Q: Which part of the target does this binder cover? The target is a phosphoglycerate mutase-like protein from a eukaryote, and the binder is a 91-residue minibinder.
Target sequence: MAPTLHCIRHAQGYHNLSDENEEKYHDPDLTPRGREQCERLAKDFPYHQQIEYIIASPIRRTIQTALIGLDPAIKQHKLKLILAPRAQETSAKPSDTGTDLDKLQEEYGEKLDARHMTDDWNTNKGEWQMNSESIEAHVVELRRRISKLPHKHVALVAHGGVSCFLFDWIKADSWANTEYRSYDFIEGNGGHLKETEESRKRRANGPAGGFDPSNGDADEL
Starting binder sequence: SKIEVEGNILKVKFKDKKGKDRTVNINLDNFDVDDKGLKKFFKKMGKKEAAKKVEEMYEAALKYAKEKGIMTEEEVRDKFKLNIAQHMHES

Structure prediction before any mutation:
Amino acid sequence: MAPTLHCIRHAQGYHNLSDENEEKYHDPDLTPRGREQCERLAKDFPYHQQIEYIIASPIRRTIQTALIGLDPAIKQHKLKLILAPRAQETSAKPSDTGTDLDKLQEEYGEKLDARHMTDDWNTNKGEWQMNSESIEAHVVELRRRISKLPHKHVALVAHGGVSCFLFDWIKADSWANTEYRSYDFIEGNGGHLKETEESRKRRANGPAGGFDPSNGDADEL
Amino acid sequence: SKIEVEGNILKVKFKDKKGKDRTVNINLDNFDVDDKGLKKFFKKMGKKEAAKKVEEMYEAALKYAKEKGIMTEEEVRDKFKLNIAQHMHES
């Protein structure tokens, strides 16, 4: 039986503070507010006991979100983050372009499992070009691999943009920083995912997770 | 906010938070968009309204592609998903 997938959008990174930062900073850190969001996520997330496998996009903000926000699950089950380059964000902007694996391993060490990483994952070239065909192919394969995992509950820490490819994008609204939503695989539909009733109810009056608009997490435009 | 199709251009008209009239154009032949304007447009909307507008924009793009015979439904869907991912959702 395929897992229930709990998908989490990363916490606030420095690129989220302005459009200029998206072009200025390469693979930036979480902000101090982003780290606070992760601490609230760690308290709010109800599946720490059930999570047996954690997948993270290799982008530093998603790694950091997973390490802080899923810390209870990591410690309880002695988990590493399984890096999945197919879950990376869907643009070639500097903020969405990843850090080389050797530097990630220097920074995070034994916390990472790099079994799916390739030398070219962060080049935005070849199969990693940021066009619809390449992204769709990566997401299809990612869903297929997750569907075969022998776990009842799997966490995926990823991004707002790639979620458009992973899930039912036409009915999806935007994800708040650290928001989580839960999905089941639909049998007979080639590994497609459907948000669980519990997940939809949980977020009916606002995003589930560490995002808190009353603390200034939301900007007015 | 209003969505109109004029030739090959999908126009999204709205008022910014200062009350100023704004228009975002999407070229339906190649999916060029004003990403700053579109990002600002969706930041003003609630989640349910944003989802409804995405549906309206997609249906307009699909109708145009079918009338012109230039793209399959799958191609339109995938390109529109990329535009949503790159221009409407925060990274």
């Amino acid at each position: 039986m395929a897992p229930t997938l709990h998908c989490i959008r990363h916490a606030q990174g420095y690129h989220n503070l302005s459009d200029e930062n998206e072009e200025k900073y390469h693979d930036p850190d979480l902000t101090p507010r982003g780290r606070e969001q992760c601490e609230r996520l760690a308290k709010d997330f109800p599946y720490h006991q059930q999570i047996e496998y954690i997948i993270a996009s290799p982008i530093r903000r998603t790694i950091q979100t997973a390490l802080i926000g899923l810390d209870p699950a990591i410690k309880q089950h002695k988990l590493k983050l399984i890096l999945a380059p197919r879950a990376q964000e869907t643009s070639a902007k500097p903020s969405d372009t990843g850090t080389d694996l050797d530097k990630l391993q220097e920074e995070y060490g034994e916390k990472l499992d790099a079994r799916h990483m390739t030398d070219d994952w962060n080049t935005n070239k070849g199969e990693w070009q940021m066009n619809s065909e390449s992204i769709e192919a990566h997401v299809v394969e990612l869903r297929r691999r997750i569907s075969k995992l022998p776990h009842k509950h799997v966490a995926l820490v990823a991004h707002g943009g790639v979620s458009c490819f992973l899930f039912d994008w036409i009915k999806a609204d935007s994800w708040a920083n650290t928001e989580y939503r839960s999905y089941d695989f639909i049998e007979g539909n080639g590994g497609h995912l459907k948000e669980t009733e519990e997940s939809r109810k949980r977020r009916a009056n606002g995003p589930a997770g560490g995002f808190d608009p009353s603390n200034g997490d939301a900007d007015e435009l | 906010s209003k969505i109109e199709v004029e030739g090959n251009i999908l126009k999204v008209k709205f008022k910014d938070k200062k009350g100023k009239d704004r228009t975002v154009n999407i070229n339906l032949d190649n999916f060029d968009v004003d990403d700053k304007g579109l990002k600002k447009f969706f930041k003003k909307m609630g989640k349910k309204e944003a989802a409804k507008k995405v549906e309206e924009m997609y249906e307009a793009a699909l109708k145009y592609a079918k009338e012109k015979g230039i793209m399959t439904e799958e191609e339109v869907r995938d390109k529109f998903k990329l535009n949503i991912a790159q221009h409407m959702h925060e990274s």

A: It covers a mixed surface of helices and loops. The greasy part is the target's Phe165, Trp169 and Ile170, with the small residues Gly160, Gly161 and Cys164 close by. Around it lie acids, including Glu136, Glu89 and Asp96, and the bases Arg9 and Arg181.

The binder meets this mainly with its third helix. There Arg77, Phe80 and Lys81 lie against Trp169, Lys81 also forms a salt bridge with Glu136, and Leu82 sits on Asn131, Ser132 and Phe165. Tyr58 and Glu55 add contacts from helix 2. In the tail, the backbone of Ser91 hydrogen-bonds to Arg9, His10, His15 and Asn16.

The structures and the effects on binding discussed here are all computed by a structural model: likely, but not verified by measurement.

Q: Start with helix 2. Tyr58 lies on the target's Trp169 and Ile170. What does the swap Y58M do?

A: It is predicted to weaken binding. Met58 still touches both Trp169 and Ile170, but the surroundings change. The binder's Ala85 leaves Gly161 and Cys164 for Trp169, and Gln86 loses its hydrogen bond to the backbone of Thr90. A likely reason is that a flat aromatic ring suits Trp169 better than methionine's flexible chain. The starting design stays the running best.

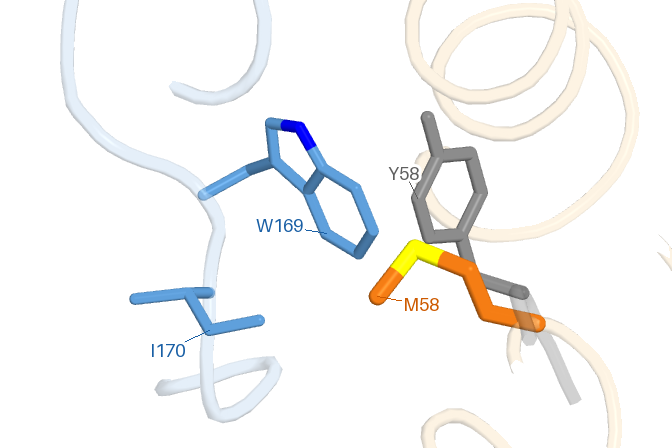
Close-up of Y58M, with the old side chain in gray, the new one in orange and the target's Trp169 and Ile170 in blue. These views use one predicted model apiece and draw its polar contacts as dashes; the text goes by what most predictions agree on, which may be fewer bonds.

Q: Next is Ala51, also in helix 2, which only grazes the target's Ile170, Lys171 and Ala172. What about A51K?

A: Binding is predicted to stay about the same. Lys51 reaches further than alanine: its side chain hydrogen-bonds to the backbone of Lys171 and rests against that residue. Elsewhere, Ala85 shifts from Gly161 and Cys164 to Trp169, and Gln86 now bonds to Thr90's side chain instead of its backbone. The new hydrogen bond may be offset by placing two positive charges near each other. The running best does not change.

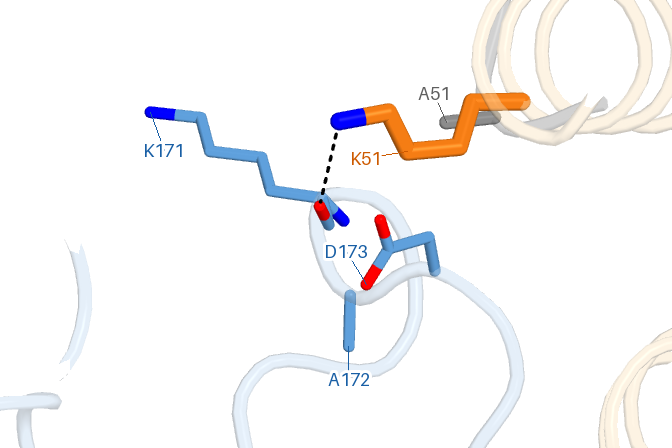
Close-up of A51K beside the target's Lys171, Ala172 and Asp173.

Q: Ala85 sits in helix 3 against the target's Gly161 and Cys164. What happens with A85L?

A: This swap is predicted to make little difference to binding. Leu85 keeps Cys164, gives up Gly161 and gains Ile170. Around it, Tyr58 and Phe80 lose Trp169, although Phe80 picks up Ile170, and Lys81 loses its salt bridge with Glu136. Arg77 gains one with Asp168. The extra greasy contact probably just pays for what is lost nearby. The starting design is kept.

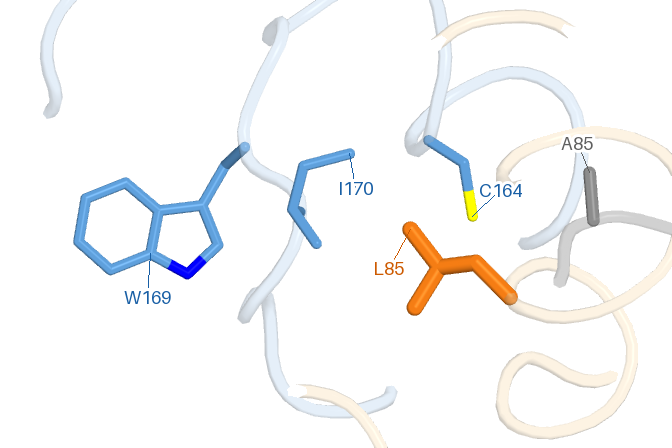
Close-up of A85L, with the old binder laid onto the new pose, near the target's Cys164, Trp169 and Ile170.

Q: Two swaps come together in this round, both in helix 3 and both at residues that lie on Trp169: R77E and F80V. How do they fare?

A: As a pair, they are predicted to weaken binding. The contacts alone don't show why: Glu77 still lies on Trp169 and even hydrogen-bonds to it, and Val80 keeps its contact there too. One possible cause is charge, since Glu77 adds an acid to a region that already holds the target's Glu136. The round cannot say which swap matters more. The running best is unchanged.

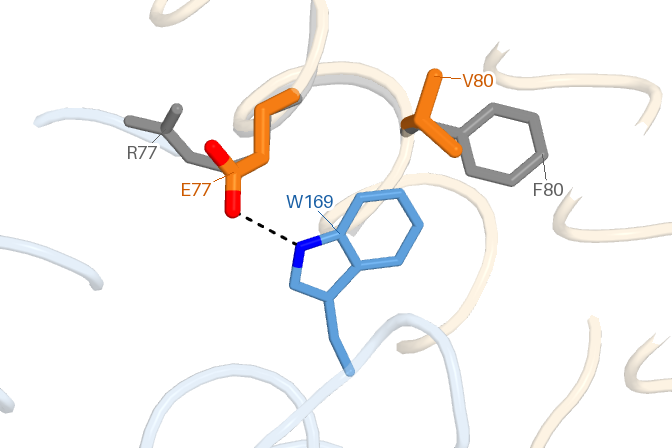
Close-up of R77E and F80V at the target's Trp169.

Q: Now Phe80 changes alone, to another greasy residue: F80L. Does that matter?

A: Hardly; predicted binding is about the same. Leu80 rests on Trp169 as Phe80 did, and no other contact changes. It seems that a greasy side chain of reasonable size is enough here, without a need for an aromatic ring. The running best is still the starting design.

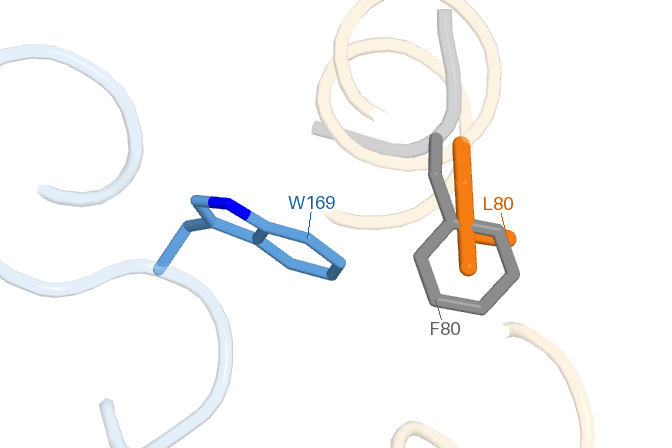
Close-up of F80L at the target's Trp169.

Q: Lys81, in helix 3, pairs with the target's Glu136 and lies on Phe165 and Trp169. Glu90, in the tail, holds Arg9 through both a salt bridge and a backbone hydrogen bond. What do K81W and E90N do together?

A: Together they are predicted to weaken binding. The model finds no dependable placement for this variant, so its new contacts can't be read. Tryptophan is greasy but uncharged, so it cannot replace the salt bridge to Glu136, which may be part of the problem. E90N changes in the same round, so the blame can't be assigned. Neither swap is kept.

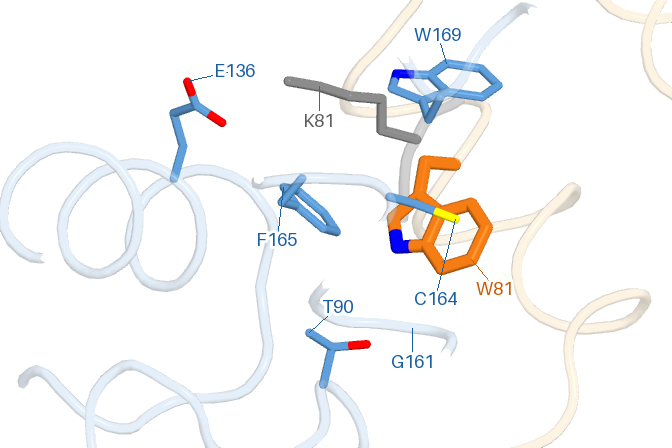
Close-up of K81W near the target's Thr90, Glu136, Gly161, Cys164, Phe165 and Trp169.

Q: Back to Ala85, this time with a polar side chain: A85Q. What changes?

A: Not much in predicted strength, which stays about level. Gln85 moves off Gly161 and Cys164 and onto Trp169. Lys81 trades its salt bridge with Glu136 for a hydrogen bond to the backbone of Cys164, and Gln86 bonds to Thr90's side chain rather than its backbone. With leucine and glutamine both giving level results, this position appears tolerant. The running best stands.

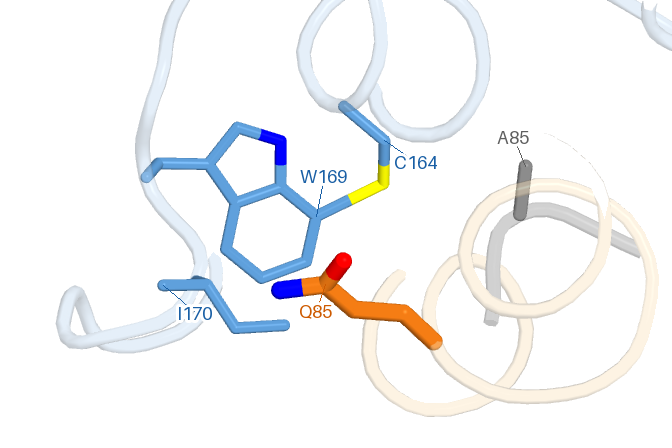
Close-up of A85Q, with the old binder laid onto the new pose, near the target's Cys164, Trp169 and Ile170.

Q: Lys47, in helix 2, sits near the target's Arg181, where two positive charges face each other. What does K47I do?

A: It is predicted to leave binding about where it was. Ile47 removes the like-charge clash and rests on Asp173. That relief may be cancelled because a greasy side chain gains little from a charged neighbor. The running best remains the starting design.

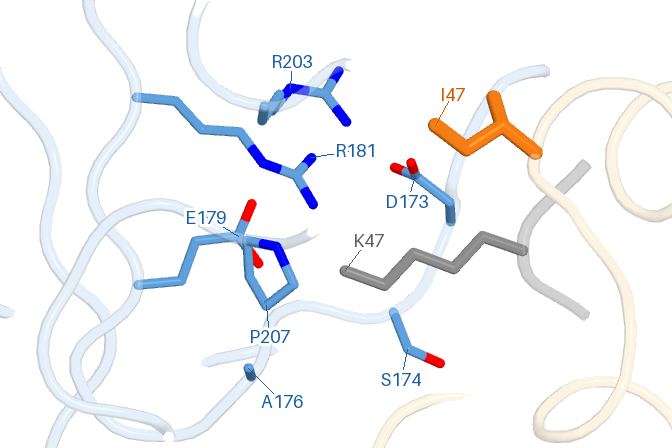
Close-up of K47I near the target's Asp173, Ser174, Ala176, Glu179, Arg181, Arg203 and Pro207.

Q: Ser91 ends the binder. Besides its backbone bonds to Arg9, His10, His15 and Asn16, it touches Glu89 and hydrogen-bonds to Asp96. What about S91D?

A: No real change in binding is predicted. Asp91 gains a salt bridge with Arg61, but it also sits near the acids Glu89 and Asp96. Its backbone keeps Arg9 and Asn16 and loses His10 and His15. The new attraction and the new repulsion plausibly balance. The swap is not carried forward.

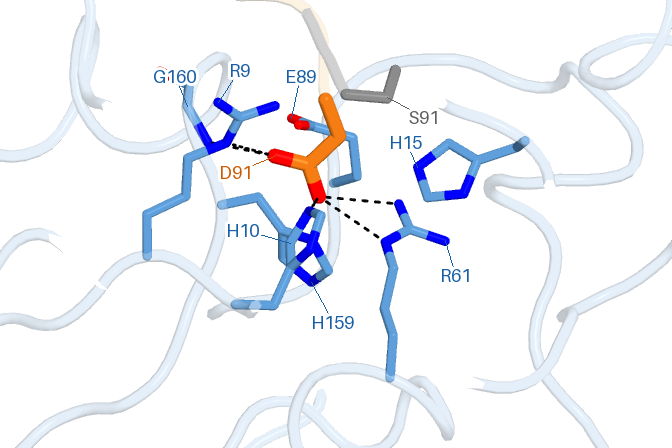
Close-up of S91D near the target's Arg9, His10, His15, Arg61, Glu89, His159 and Gly160.

Q: This round repeats K47I and adds K81E, which reverses the charge of the residue facing Glu136. What is the result?

A: The pair is predicted to weaken binding greatly, and the model again finds no dependable placement for the binder. K47I alone leaves binding about level, so the evidence points to K81E, though a combined effect isn't excluded. Glutamate would turn attraction to Glu136 into repulsion, a likely reason for the fall. The running best is unchanged.

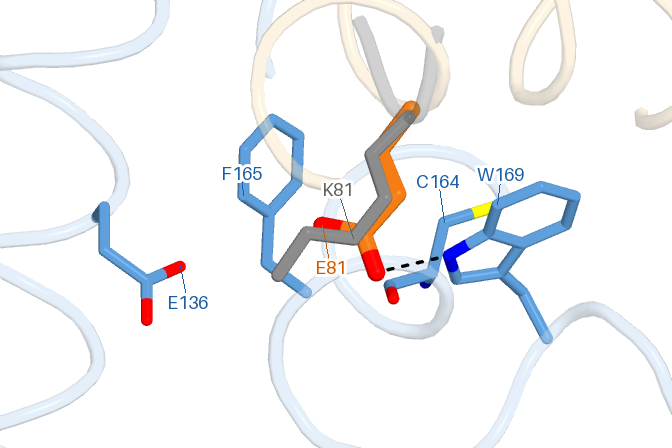
Close-up of K81E near the target's Glu136, Cys164, Phe165 and Trp169.

Q: Lys40, in helix 1, has no steady contact with the target, while Glu90 grips Arg9 from the tail. What do K40E and E90Q do together?

A: They are predicted to strengthen binding, and both are carried forward in a new running best. Gln90 gives up both links to Arg9, and its side chain hydrogen-bonds to the backbone of Asp219 instead. Glu40 still makes no steady contact, and nearby Lys39 loses its salt bridge with Asp19. One plausible gain is that a neutral residue at 90 sits more easily beside the acids Asp219 and Glu220. The two swaps are not separated, so either or both may be responsible.

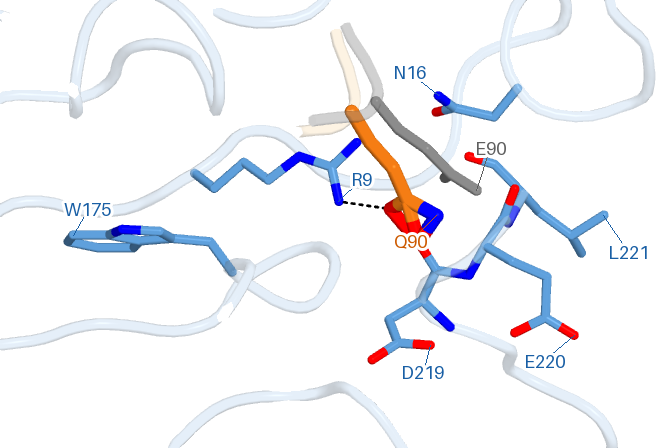
Close-up of E90Q near the target's Arg9, Asn16, Trp175, Asp219, Glu220 and Leu221.

Q: With Glu40 and Gln90 in place, the next swaps are K43R in helix 1, where lysine just reaches Glu220, and L82E in helix 3, where leucine lies on Asn131, Ser132 and Phe165. How does this pair do?

A: Binding is predicted to weaken greatly. Arg43 gains a salt bridge with Asp19, but Glu82 keeps only Ser132, through contact and a backbone hydrogen bond. The whole binder shifts, and Glu55 loses Ile170. Putting a charged side chain where a greasy one met Phe165 is a likely cause, although K43R changes at the same time. The running best keeps Lys43 and Leu82.

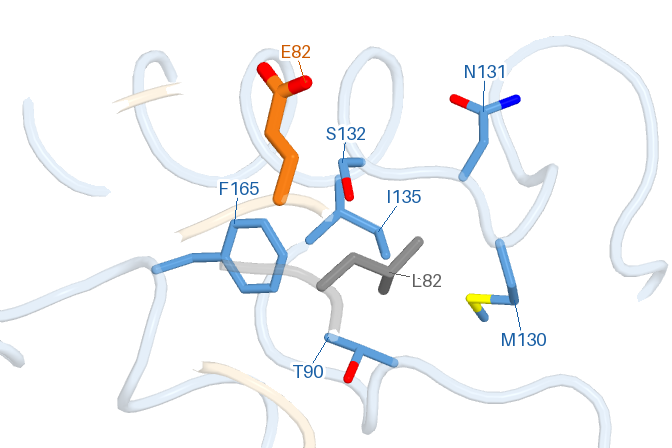
Close-up of L82E near the target's Thr90, Met130, Asn131, Ser132, Ile135 and Phe165.

Q: Here two bases of helix 3 change: R77L, at the residue lying on Trp169, and K81R, at the partner of Glu136. What is the effect?

A: The pair is predicted to weaken binding. Arg81 keeps the salt bridge with Glu136 and the contacts with Phe165 and Trp169, and adds Cys164. Leu77 stays on Trp169. Tyr58, however, loses Trp169, and Leu82 loses Ser132. Losing the positive charge at 77, near Glu136, may contribute, but the pair leaves that open. The running best is unchanged.

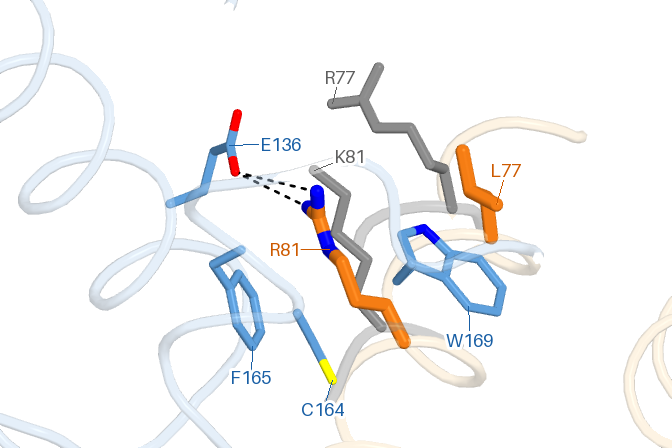
Close-up of K81R and R77L near the target's Glu136, Cys164, Phe165 and Trp169.

Q: Ser1, in the loop at the very start of the binder, has no steady contact with the target. What does S1M do?

A: It is predicted to weaken binding, and the contacts don't explain why. Met1 touches nothing on the target either. The only recorded difference at the interface is that Ala85 loses Cys164, far along the chain from the swap. Ser1 stays in the running best.

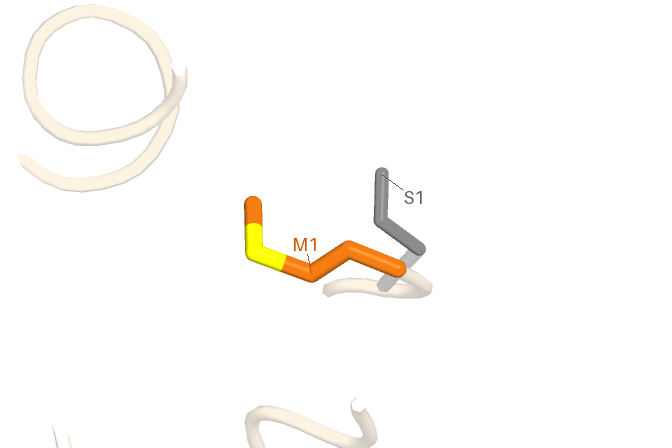
Close-up of S1M, where no target residue is close enough to be drawn.

Q: Asn83 is in helix 3 but makes no steady contact with the target. What about N83L?

A: This swap is predicted to strengthen binding, and it joins K40E and E90Q in the running best. The interface doesn't show the reason: Leu83 has no steady contact either, and neighboring Ile84 even loses Trp169. Any benefit may come from within the binder, where a greasy side chain could help the helix pack, but that is a guess.

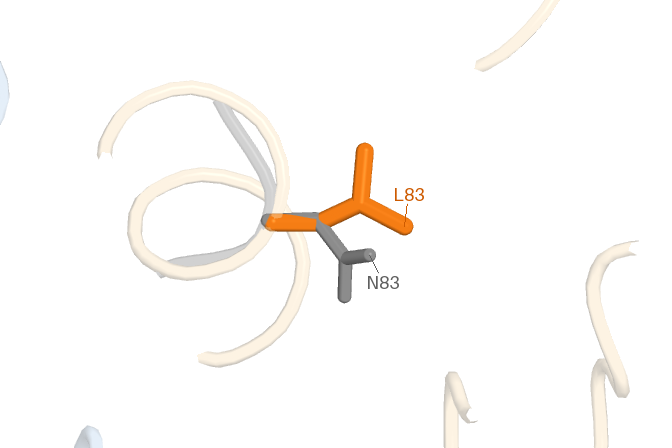
Close-up of N83L, where no target residue is close enough to be drawn.

Q: Next come A50K in helix 2, at a residue without steady contact, and M88P near the end of helix 3, where methionine brushes Ala172 and Ser174. What do they do?

A: Together they are predicted to weaken binding greatly. Lys50 just reaches Ser174, and Pro88 lies lightly near Asp19 and Glu22. His89 loses Gly160 and Cys164. Lys43 gains a salt bridge with Asp19 and Gln90 a backbone hydrogen bond with Gly160, but these don't rescue the design. Proline tends to disrupt helices, which makes M88P the likelier culprit, though it is not tested alone. Neither swap is kept.

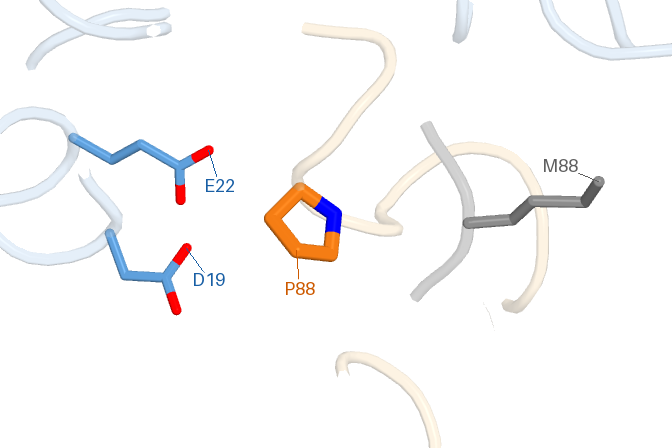
Close-up of M88P, with the old binder laid onto the new pose, near the target's Asp19 and Glu22.

Q: Which design is the overall best, and how does it compare with the start?

A: It is the one carrying K40E, N83L and E90Q, and its binding is predicted to be far stronger than the start's. In its modelled interface, Lys81 and Arg77 both form salt bridges with Glu136, Lys47 pairs with Asp173, and Gln90's side chain hydrogen-bonds to the backbone of Glu220. Tyr58, Phe80 and Leu82 keep their greasy contacts.
Final binder sequence: SKIEVEGNILKVKFKDKKGKDRTVNINLDNFDVDDKGLKEFFKKMGKKEAAKKVEEMYEAALKYAKEKGIMTEEEVRDKFKLLIAQHMHQS

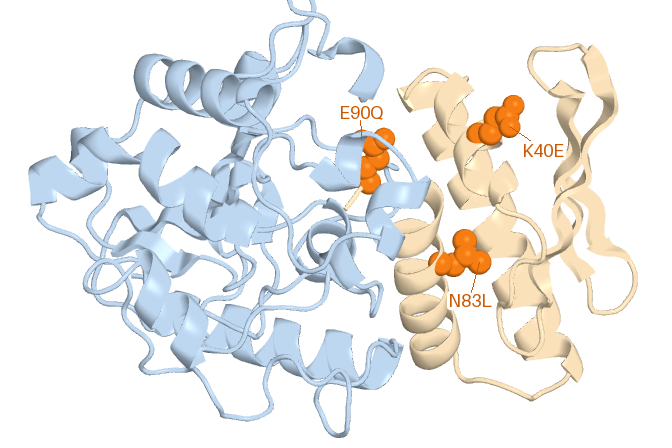
The whole final complex, with the target in pale blue, the binder in pale orange and the side chains that differ from the start as orange spheres.

Q: What, then, does this target want from a binder?

A: The predictions favor a greasy, partly aromatic patch over Trp169, Ile170 and Phe165, edged by positive charge toward Glu136. Position 58 favors tyrosine over methionine. Position 80 needs a greasy side chain, and leucine serves about as well as phenylalanine. Position 82 seems to want leucine, with an acid there best avoided, although that warning comes from a paired round.

Position 81 favors lysine. Tryptophan, glutamate and arginine all appear in weaker designs, each with a companion swap, and the case against glutamate is the clearest. Arginine at 77 also looks worth keeping, since both rounds that remove its charge weaken binding, again with companions.

In the tail, the backbone of Ser91 holds Arg9, His10, His15 and Asn16, and aspartate is tolerated there. Glutamine at 90 is favored alongside glutamate at 40, with the credit unshared. Positions 47, 51 and 85 tolerate the changes tried. Proline at 88 is probably best avoided.

Finally, residues away from the interface can count too: leucine at 83 is predicted to help and methionine at 1 to hurt, and the contacts explain neither.